The target is a TonB C-terminal domain-containing protein from Alteromonas.

Target sequence: MRYLSLGLIIVSLSACESSQYRQPENTKFEQKVSKSHRDNNGVVRRFAPRYPISAAKTGEMGCATIEYVITPSLEITEMEVIDATAGHFAIESMKVIPKWKWSNLSGDVITSPVTRRTRFEFCLKDGSNNCTVEEVNKRTSCSGEDVVVAAGSVIRRR

Starting minibinder sequence: NKEKVFFFLLEDKNGELKSIHIIVENLDDNENQDIYLIADDVKLLDELKDGDKEVLKEKGIEDGKISIDILKEFLKSRGFKILFEN

Predicted structure:
Amino acid sequence: MRYLSLGLIIVSLSACESSQYRQPENTKFEQKVSKSHRDNNGVVRRFAPRYPISAAKTGEMGCATIEYVITPSLEITEMEVIDATAGHFAIESMKVIPKWKWSNLSGDVITSPVTRRTRFEFCLKDGSNNCTVEEVNKRTSCSGEDVVVAAGSVIRRR
Amino acid sequence: NKEKVFFFLLEDKNGELKSIHIIVENLDDNENQDIYLIADDVKLLDELKDGDKEVLKEKGIEDGKISIDILKEFLKSRGFKILFEN
């Protein structure tokens, strides 16, 4: 965490709290969605979206932030693109969210609709870029703290 | 130019889900195929690149073709469970 400078500037402080969407605190939900567990029971394990083929071919990296609603019936509704560097990243991100196994959640985890935002980072690994969450966070232009990274590498037969 | 995408959903030794996409370009041109390996784990990418080199040499995959059966055997040998493939 490197937001030390916020403590020095007192005058403009109040605007920061209302300027960005913050995910609702739901500790039980966060423990069941954002973590992998060894037993995997009652956990939504998330996998990365498909990297767009055209982006991979041209070396294009980018991001997309998707807002979606999880209902008590464990259906995904109301998907919306909040940020995206290109449409193909948003498209693949929206496609993957319903594919996560939400039905693994027990029926008492989500008692009313839950709105979430997930930021998807599309990153191509090379000698200077390791596609870690720390690296993508430094350069991202998309909002959101809940990050899923789709990392890729190019293998040439030549 | 013909393209094909192979997808694997895997479970590692710790129970974490991993995904691999393999995109093969110029599928009908064995001399000029491009292979793109996309994974959601950089360590998995590194393992596949190292193992891919050995497998390519040993099984004749150096011609730019990837053998899906050999890749599946490699993944299993590294402790991955293949949950789904397309």

All structures and effects on binding described here are computed estimates, untested by experiment.

## Step 1: position 38

The starting binder has no reliable modeled placement, so its contacts are unknown. Does I to S at position 38 improve its affinity?

No, predicted affinity is poorer, and the start remains the reference, the design to beat. Placement stays uncertain, so no contacts explain the loss.

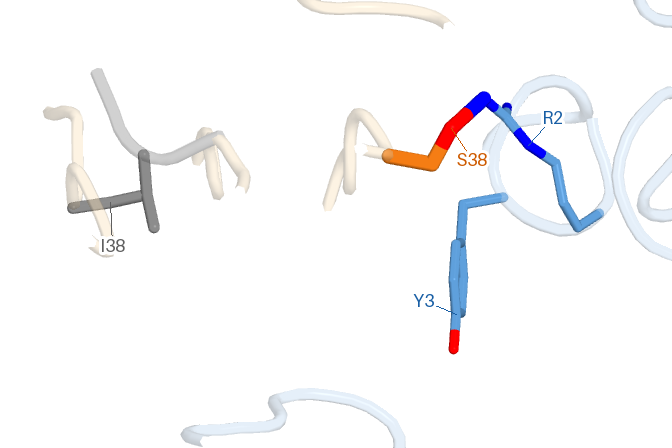
I (gray) to S (orange) at position 38, with the old binder overlaid on the new pose and target R2 and Y3 in blue. Only one of the repeated predictions is pictured each time, with dashes for its possible hydrogen bonds; a bond that most other predictions lack is treated as absent in the text.

## Step 2: position 36

Binder Y36 likewise has no known partners. After Y to Q at position 36, how well does the design bind?

Probably less well, so tyrosine stays. This variant also lacks a dependable pose, leaving the cause open.

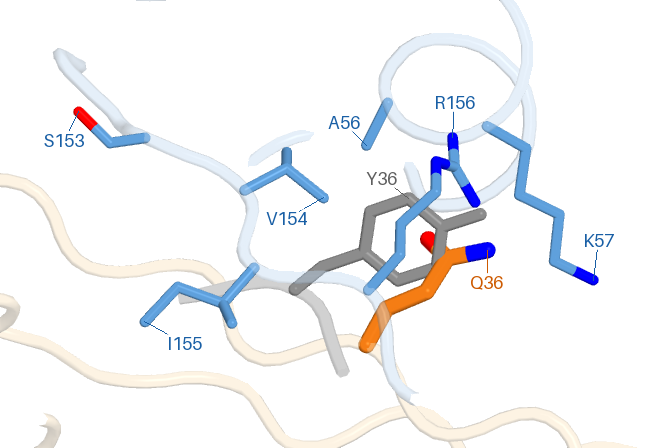
Y to Q at position 36, with target A56, K57 and V154.

## Step 3: position 21

Binder H21 lies in the second strand, its contacts undefined. What does H to Q at position 21 do to target engagement?

Engagement is predicted to be far stronger, and this variant becomes the reference. The binder now has a credible pose, with Q21 against target R50 and Y51 and hydrogen-bonded to the Y51 backbone. Glutamine's flexible amide probably makes this bond more readily than histidine's ring.

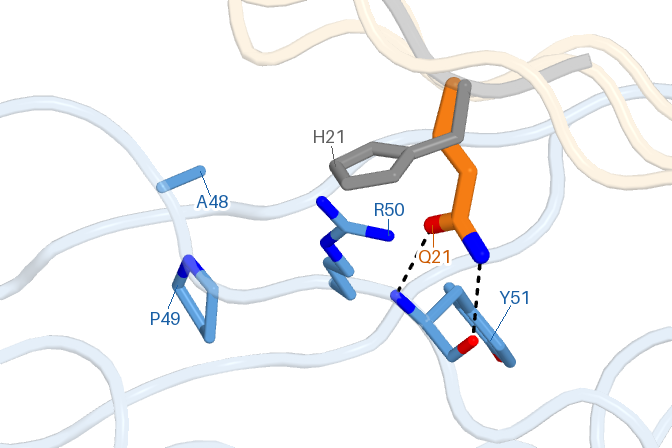
H to Q at position 21, with target R50 and Y51.

## Step 4: position 52

In the binder's first helix, D52 makes no lasting target contact. If the reference acquires D to L at position 52, which way does binding move?

Upward, in the prediction, and leucine is carried forward. It grazes target I155, a hydrophobic neighbor that probably suits leucine better than aspartate. Elsewhere, binder S19 gains a hydrogen bond to the target's A48 backbone, while binder I35 and D40 meet target R157 and F47, respectively.

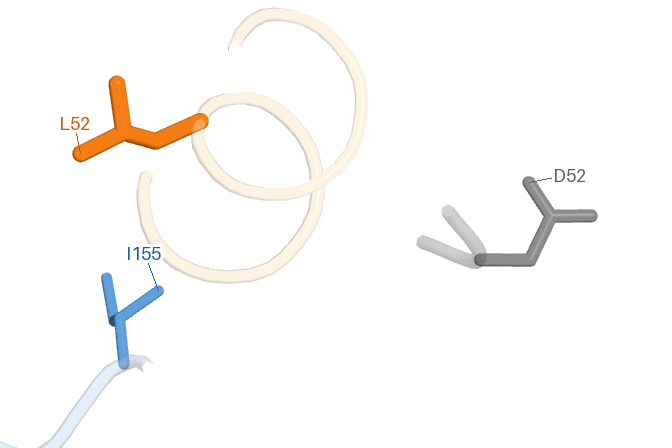
D to L at position 52, with target I155 and the old binder overlaid on the new pose.

## Step 5: position 46

D46, in the same helix, forms a salt bridge with target K125. How does D to A at position 46 compare with the reference?

It probably matches the reference and is not kept. The bridge disappears, as does binder D40's contact with target F47, suggesting that neither contributes much.

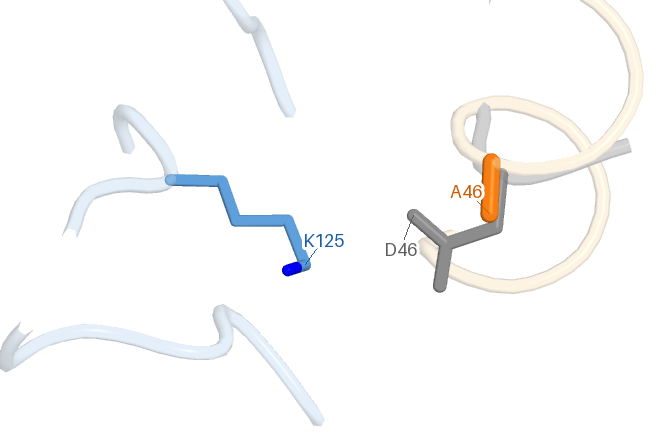
D to A at position 46, with target K125.

## Step 6: position 40

Binder loop residue D40 touches target F47 and A48 and hydrogen-bonds to the A48 backbone. Does D to V at position 40 improve affinity?

No, predicted affinity is about equal, so aspartate stays. Valine touches only A48, without the hydrogen bond. Binder F7 reaches target F47 while binder L45 leaves target K125, so gains and losses may cancel.

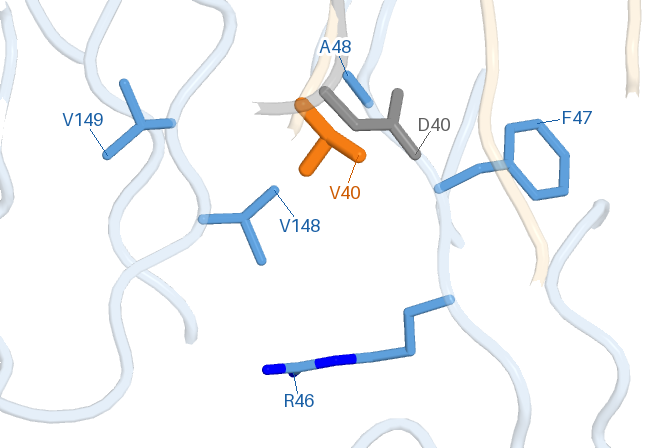
D to V at position 40, with target F47 and A48.

## Step 7: position 30

N30, in a binder loop, only brushes target R157. After N to K at position 30, how well does the design bind?

Probably about as well as before, and the reference stands. Lysine's contact with R157 is equally faint, perhaps too faint for the like charges to matter.

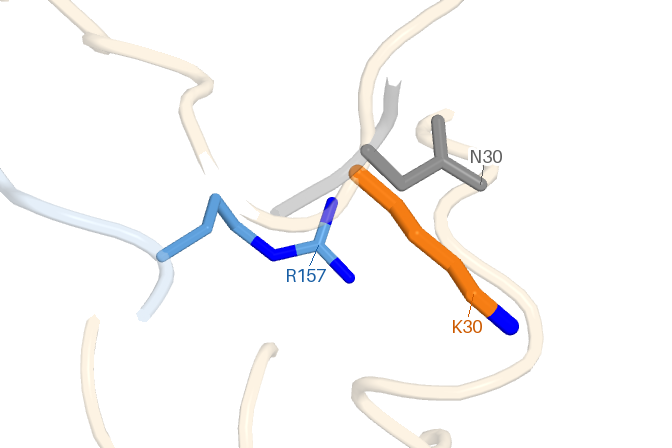
N to K at position 30, with target R157.

## Step 8: position 35

In the binder's third strand, I35 pairs backbones with target I155 and touches both I155 and R157. What does I to M at position 35 do to engagement?

Probably nothing, so isoleucine remains. Methionine keeps the I155 interactions but leaves R157, which also loses its hydrogen bond with binder Q33. Backbone pairing, available to either residue, may matter more here.

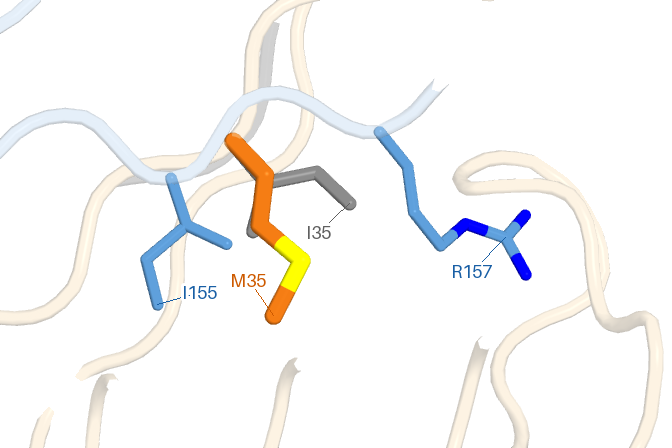
I to M at position 35, with target I155 and R157.

## Step 9: position 38

Further along that strand, binder I38 nestles against target Y51, A150 and G152. Which way would I to Q at position 38 move binding?

Sharply downward, in the prediction, and the substitution is dropped. Glutamine retains only Y51, and binder D40 loses target F47. A polar amide probably fits this largely nonpolar patch poorly.

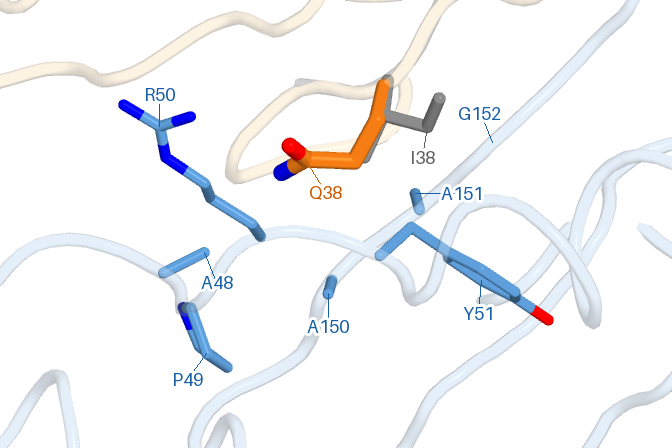
I to Q at position 38, with target Y51, A150 and G152.

## Step 10: position 21

Binder Q21 touches target R50 and Y51 and hydrogen-bonds to the latter's backbone. How does Q to D at position 21 compare with the reference?

It probably underperforms, so glutamine stays. Aspartate forms a salt bridge with R50 but loses Y51. Binder I38 also leaves target G152, while binder Q33 gains a backbone hydrogen bond to target R158. The new bonds apparently cannot replace the hold on Y51.

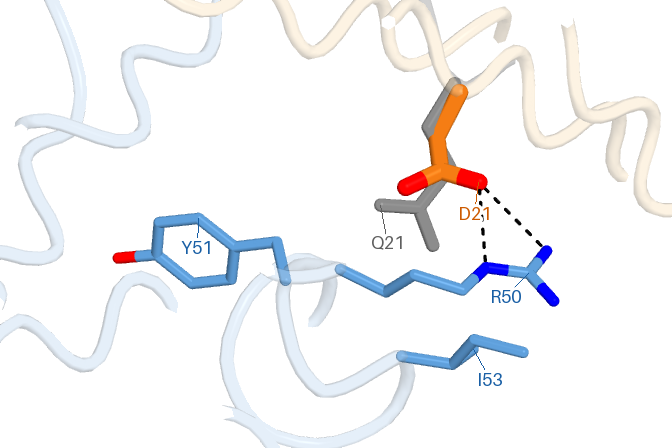
Q to D at position 21, with target R50, Y51 and I53.

## Step 11: position 38

Binder I38 still rests on target Y51, A150 and G152. Does I to R at position 38 improve affinity?

No, predicted affinity is far poorer, and isoleucine stays. The binder can no longer be placed reliably. With serine and glutamine also faring worse, this site appears to need a hydrophobic side chain.

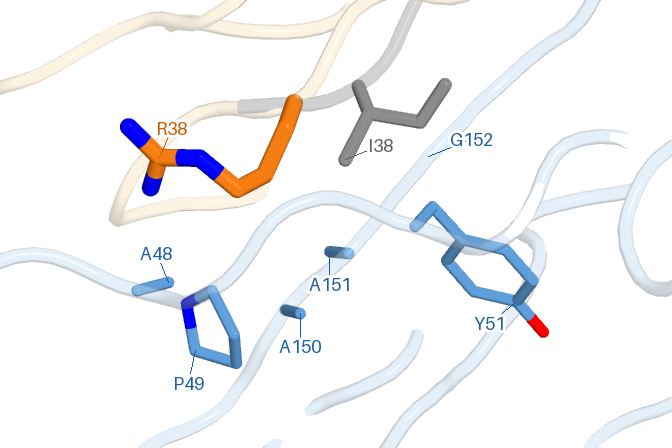
I to R at position 38, with target Y51, A150 and G152.

## Step 12: position 46

Binder D46 pairs its charge with target K125. After D to E at position 46, how well does the design bind?

Probably about as well, leaving the reference unchanged. The longer glutamate keeps the bridge and adds packing against K125. Since alanine also ties, this position seems tolerant.

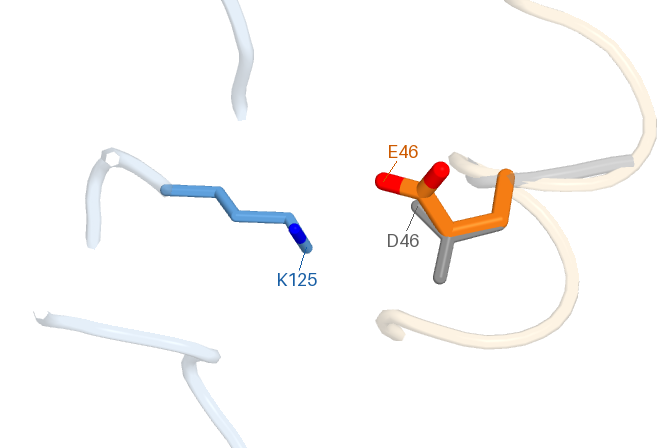
D to E at position 46, with target K125.

## Step 13: position 62

Binder loop residue E62 has no consistent target partner. What does E to Y at position 62 do to engagement?

Engagement is expected to stay level, and tyrosine is not adopted. Its ring only skims target R157, probably too lightly to help.

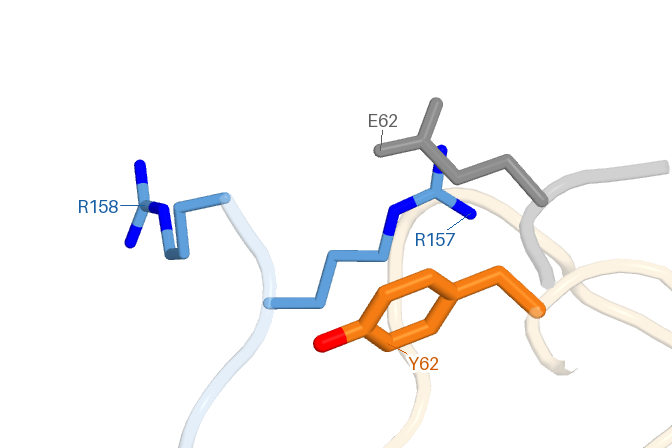
E to Y at position 62, with target R157 and R158.

## Step 14: position 3

Near the binder's N-terminus, E3 forms a salt bridge with target K57. Which way would E to K at position 3 move binding?

Downward, in the prediction, so glutamate stays. Lysine puts a positive charge beside K57, likely turning attraction into repulsion. Binder residues 33 to 35 also rearrange around target R156 and R157, gaining some contacts but losing others, including binder D34's salt bridge to R156.

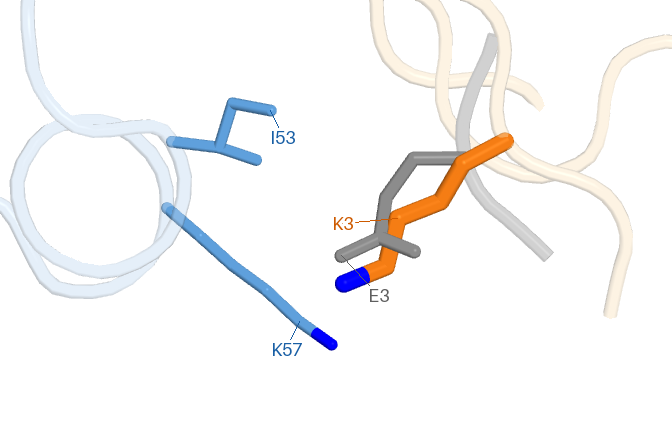
E to K at position 3, with target I53 and K57.

## Step 15: position 45

From the binder's first helix, L45 lies against target K125, A151, G152 and S153. How does L to S at position 45 compare with the reference?

It probably underperforms and is set aside. Serine holds no stable target contact, binder V42 and D46 lose target K125, and binder I38 loses target A150. Leucine's nonpolar bulk likely seats the helix and supports its neighbors.

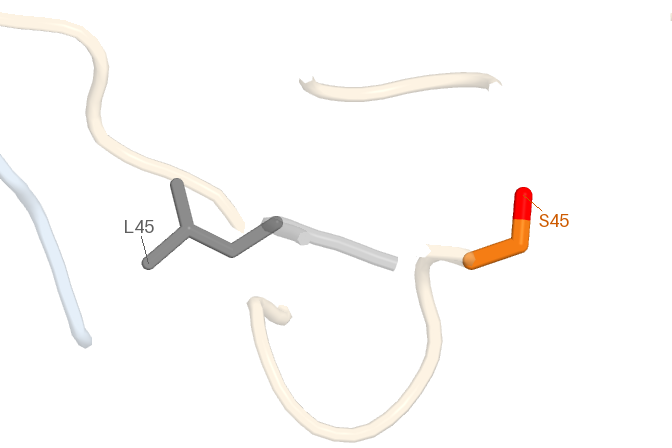
L to S at position 45, with the old binder overlaid on the new pose and no target residue near enough to draw.

## Step 16: position 31

Binder loop residue E31 makes glancing contact with target R157 and R158. Does E to G at position 31 improve affinity?

Yes, predicted affinity is better, and this variant becomes the reference. Glycine only brushes R157, but binder N32 meets target R158 and binder F7 meets target F47. Binder G15, E25 and D40 lose interactions with target R45, K57 and F47, respectively. Glycine's flexibility may let the loop settle, though these mixed changes offer no clear explanation.

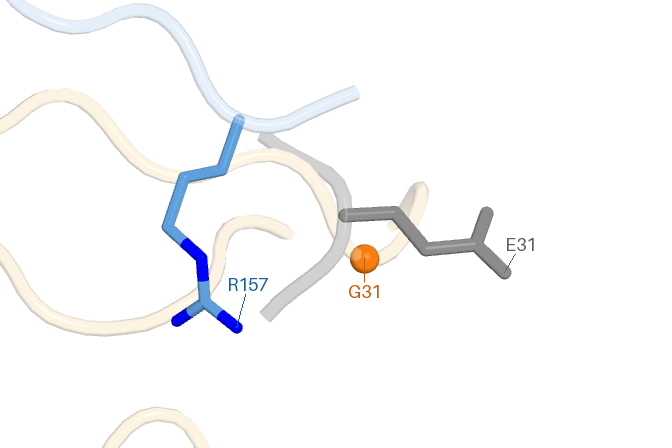
E to G at position 31, with target R157.

## Step 17: position 49

Binder helix residue K49 hydrogen-bonds to target S153 and the V154 backbone, and leans on target I155. After K to T at position 49, how well does the design bind?

Probably about as well, so lysine stays. Threonine keeps S153 and I155 but loses V154. Binder E25's new salt bridge with target K57 and binder Q33's new backbone hydrogen bond to target R158 may compensate.

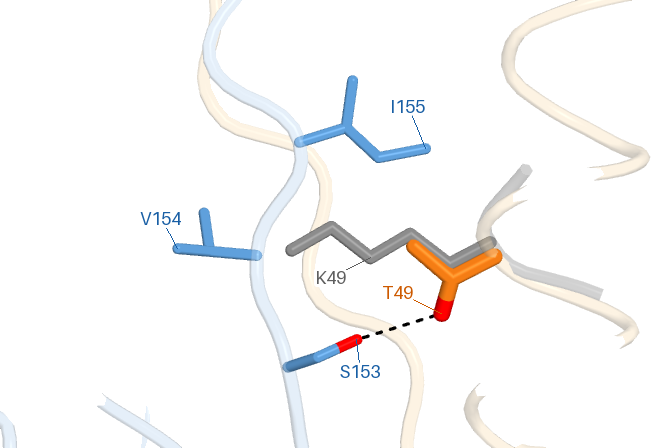
K to T at position 49, with target S153, V154 and I155.

## What the target favors

The best design carries H to Q at position 21, E to G at position 31 and D to L at position 52, and is predicted to bind far better than the start.

Final sequence: NKEKVFFFLLEDKNGELKSIQIIVENLDDNGNQDIYLIADDVKLLDELKDGLKEVLKEKGIEDGKISIDILKEFLKSRGFKILFEN

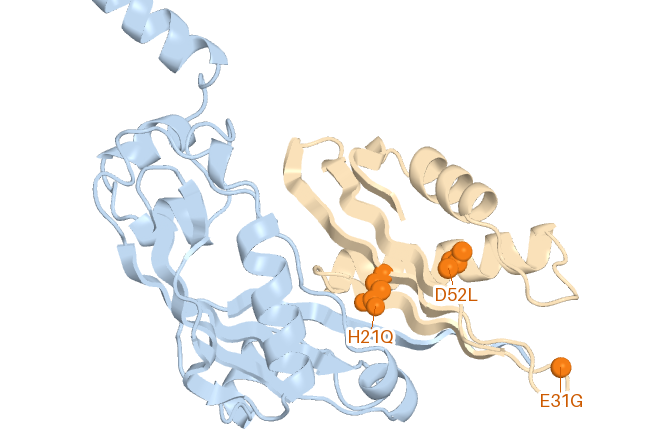
The final complex, with the target pale blue, the binder pale orange and side chains that differ from the start as orange spheres.

In the model, the binder's third strand pairs with the target strand from A151 to R157 through the backbones of binder positions 33, 35, 37 and 39. Around this pairing, the predictions favor hydrophobic side chains on the binder: isoleucine at 38 against target Y51, A150 and G152, leucine at 45 over the target strand, and leucine at 52 beside target I155.

They also favor binder glutamine at 21 to bond with the target's Y51 backbone, tyrosine at 36 against target A56, K57 and V154, an acidic residue at 3 facing target K57, and glycine at 31.

Binder positions 30, 35, 40, 46, 49 and 62 tolerate the substitutions tried, without predicted gain. The predictions argue against polar or charged residues at binder position 38, serine at 45, glutamine at 36, histidine or aspartate at 21, and a positive charge at 3.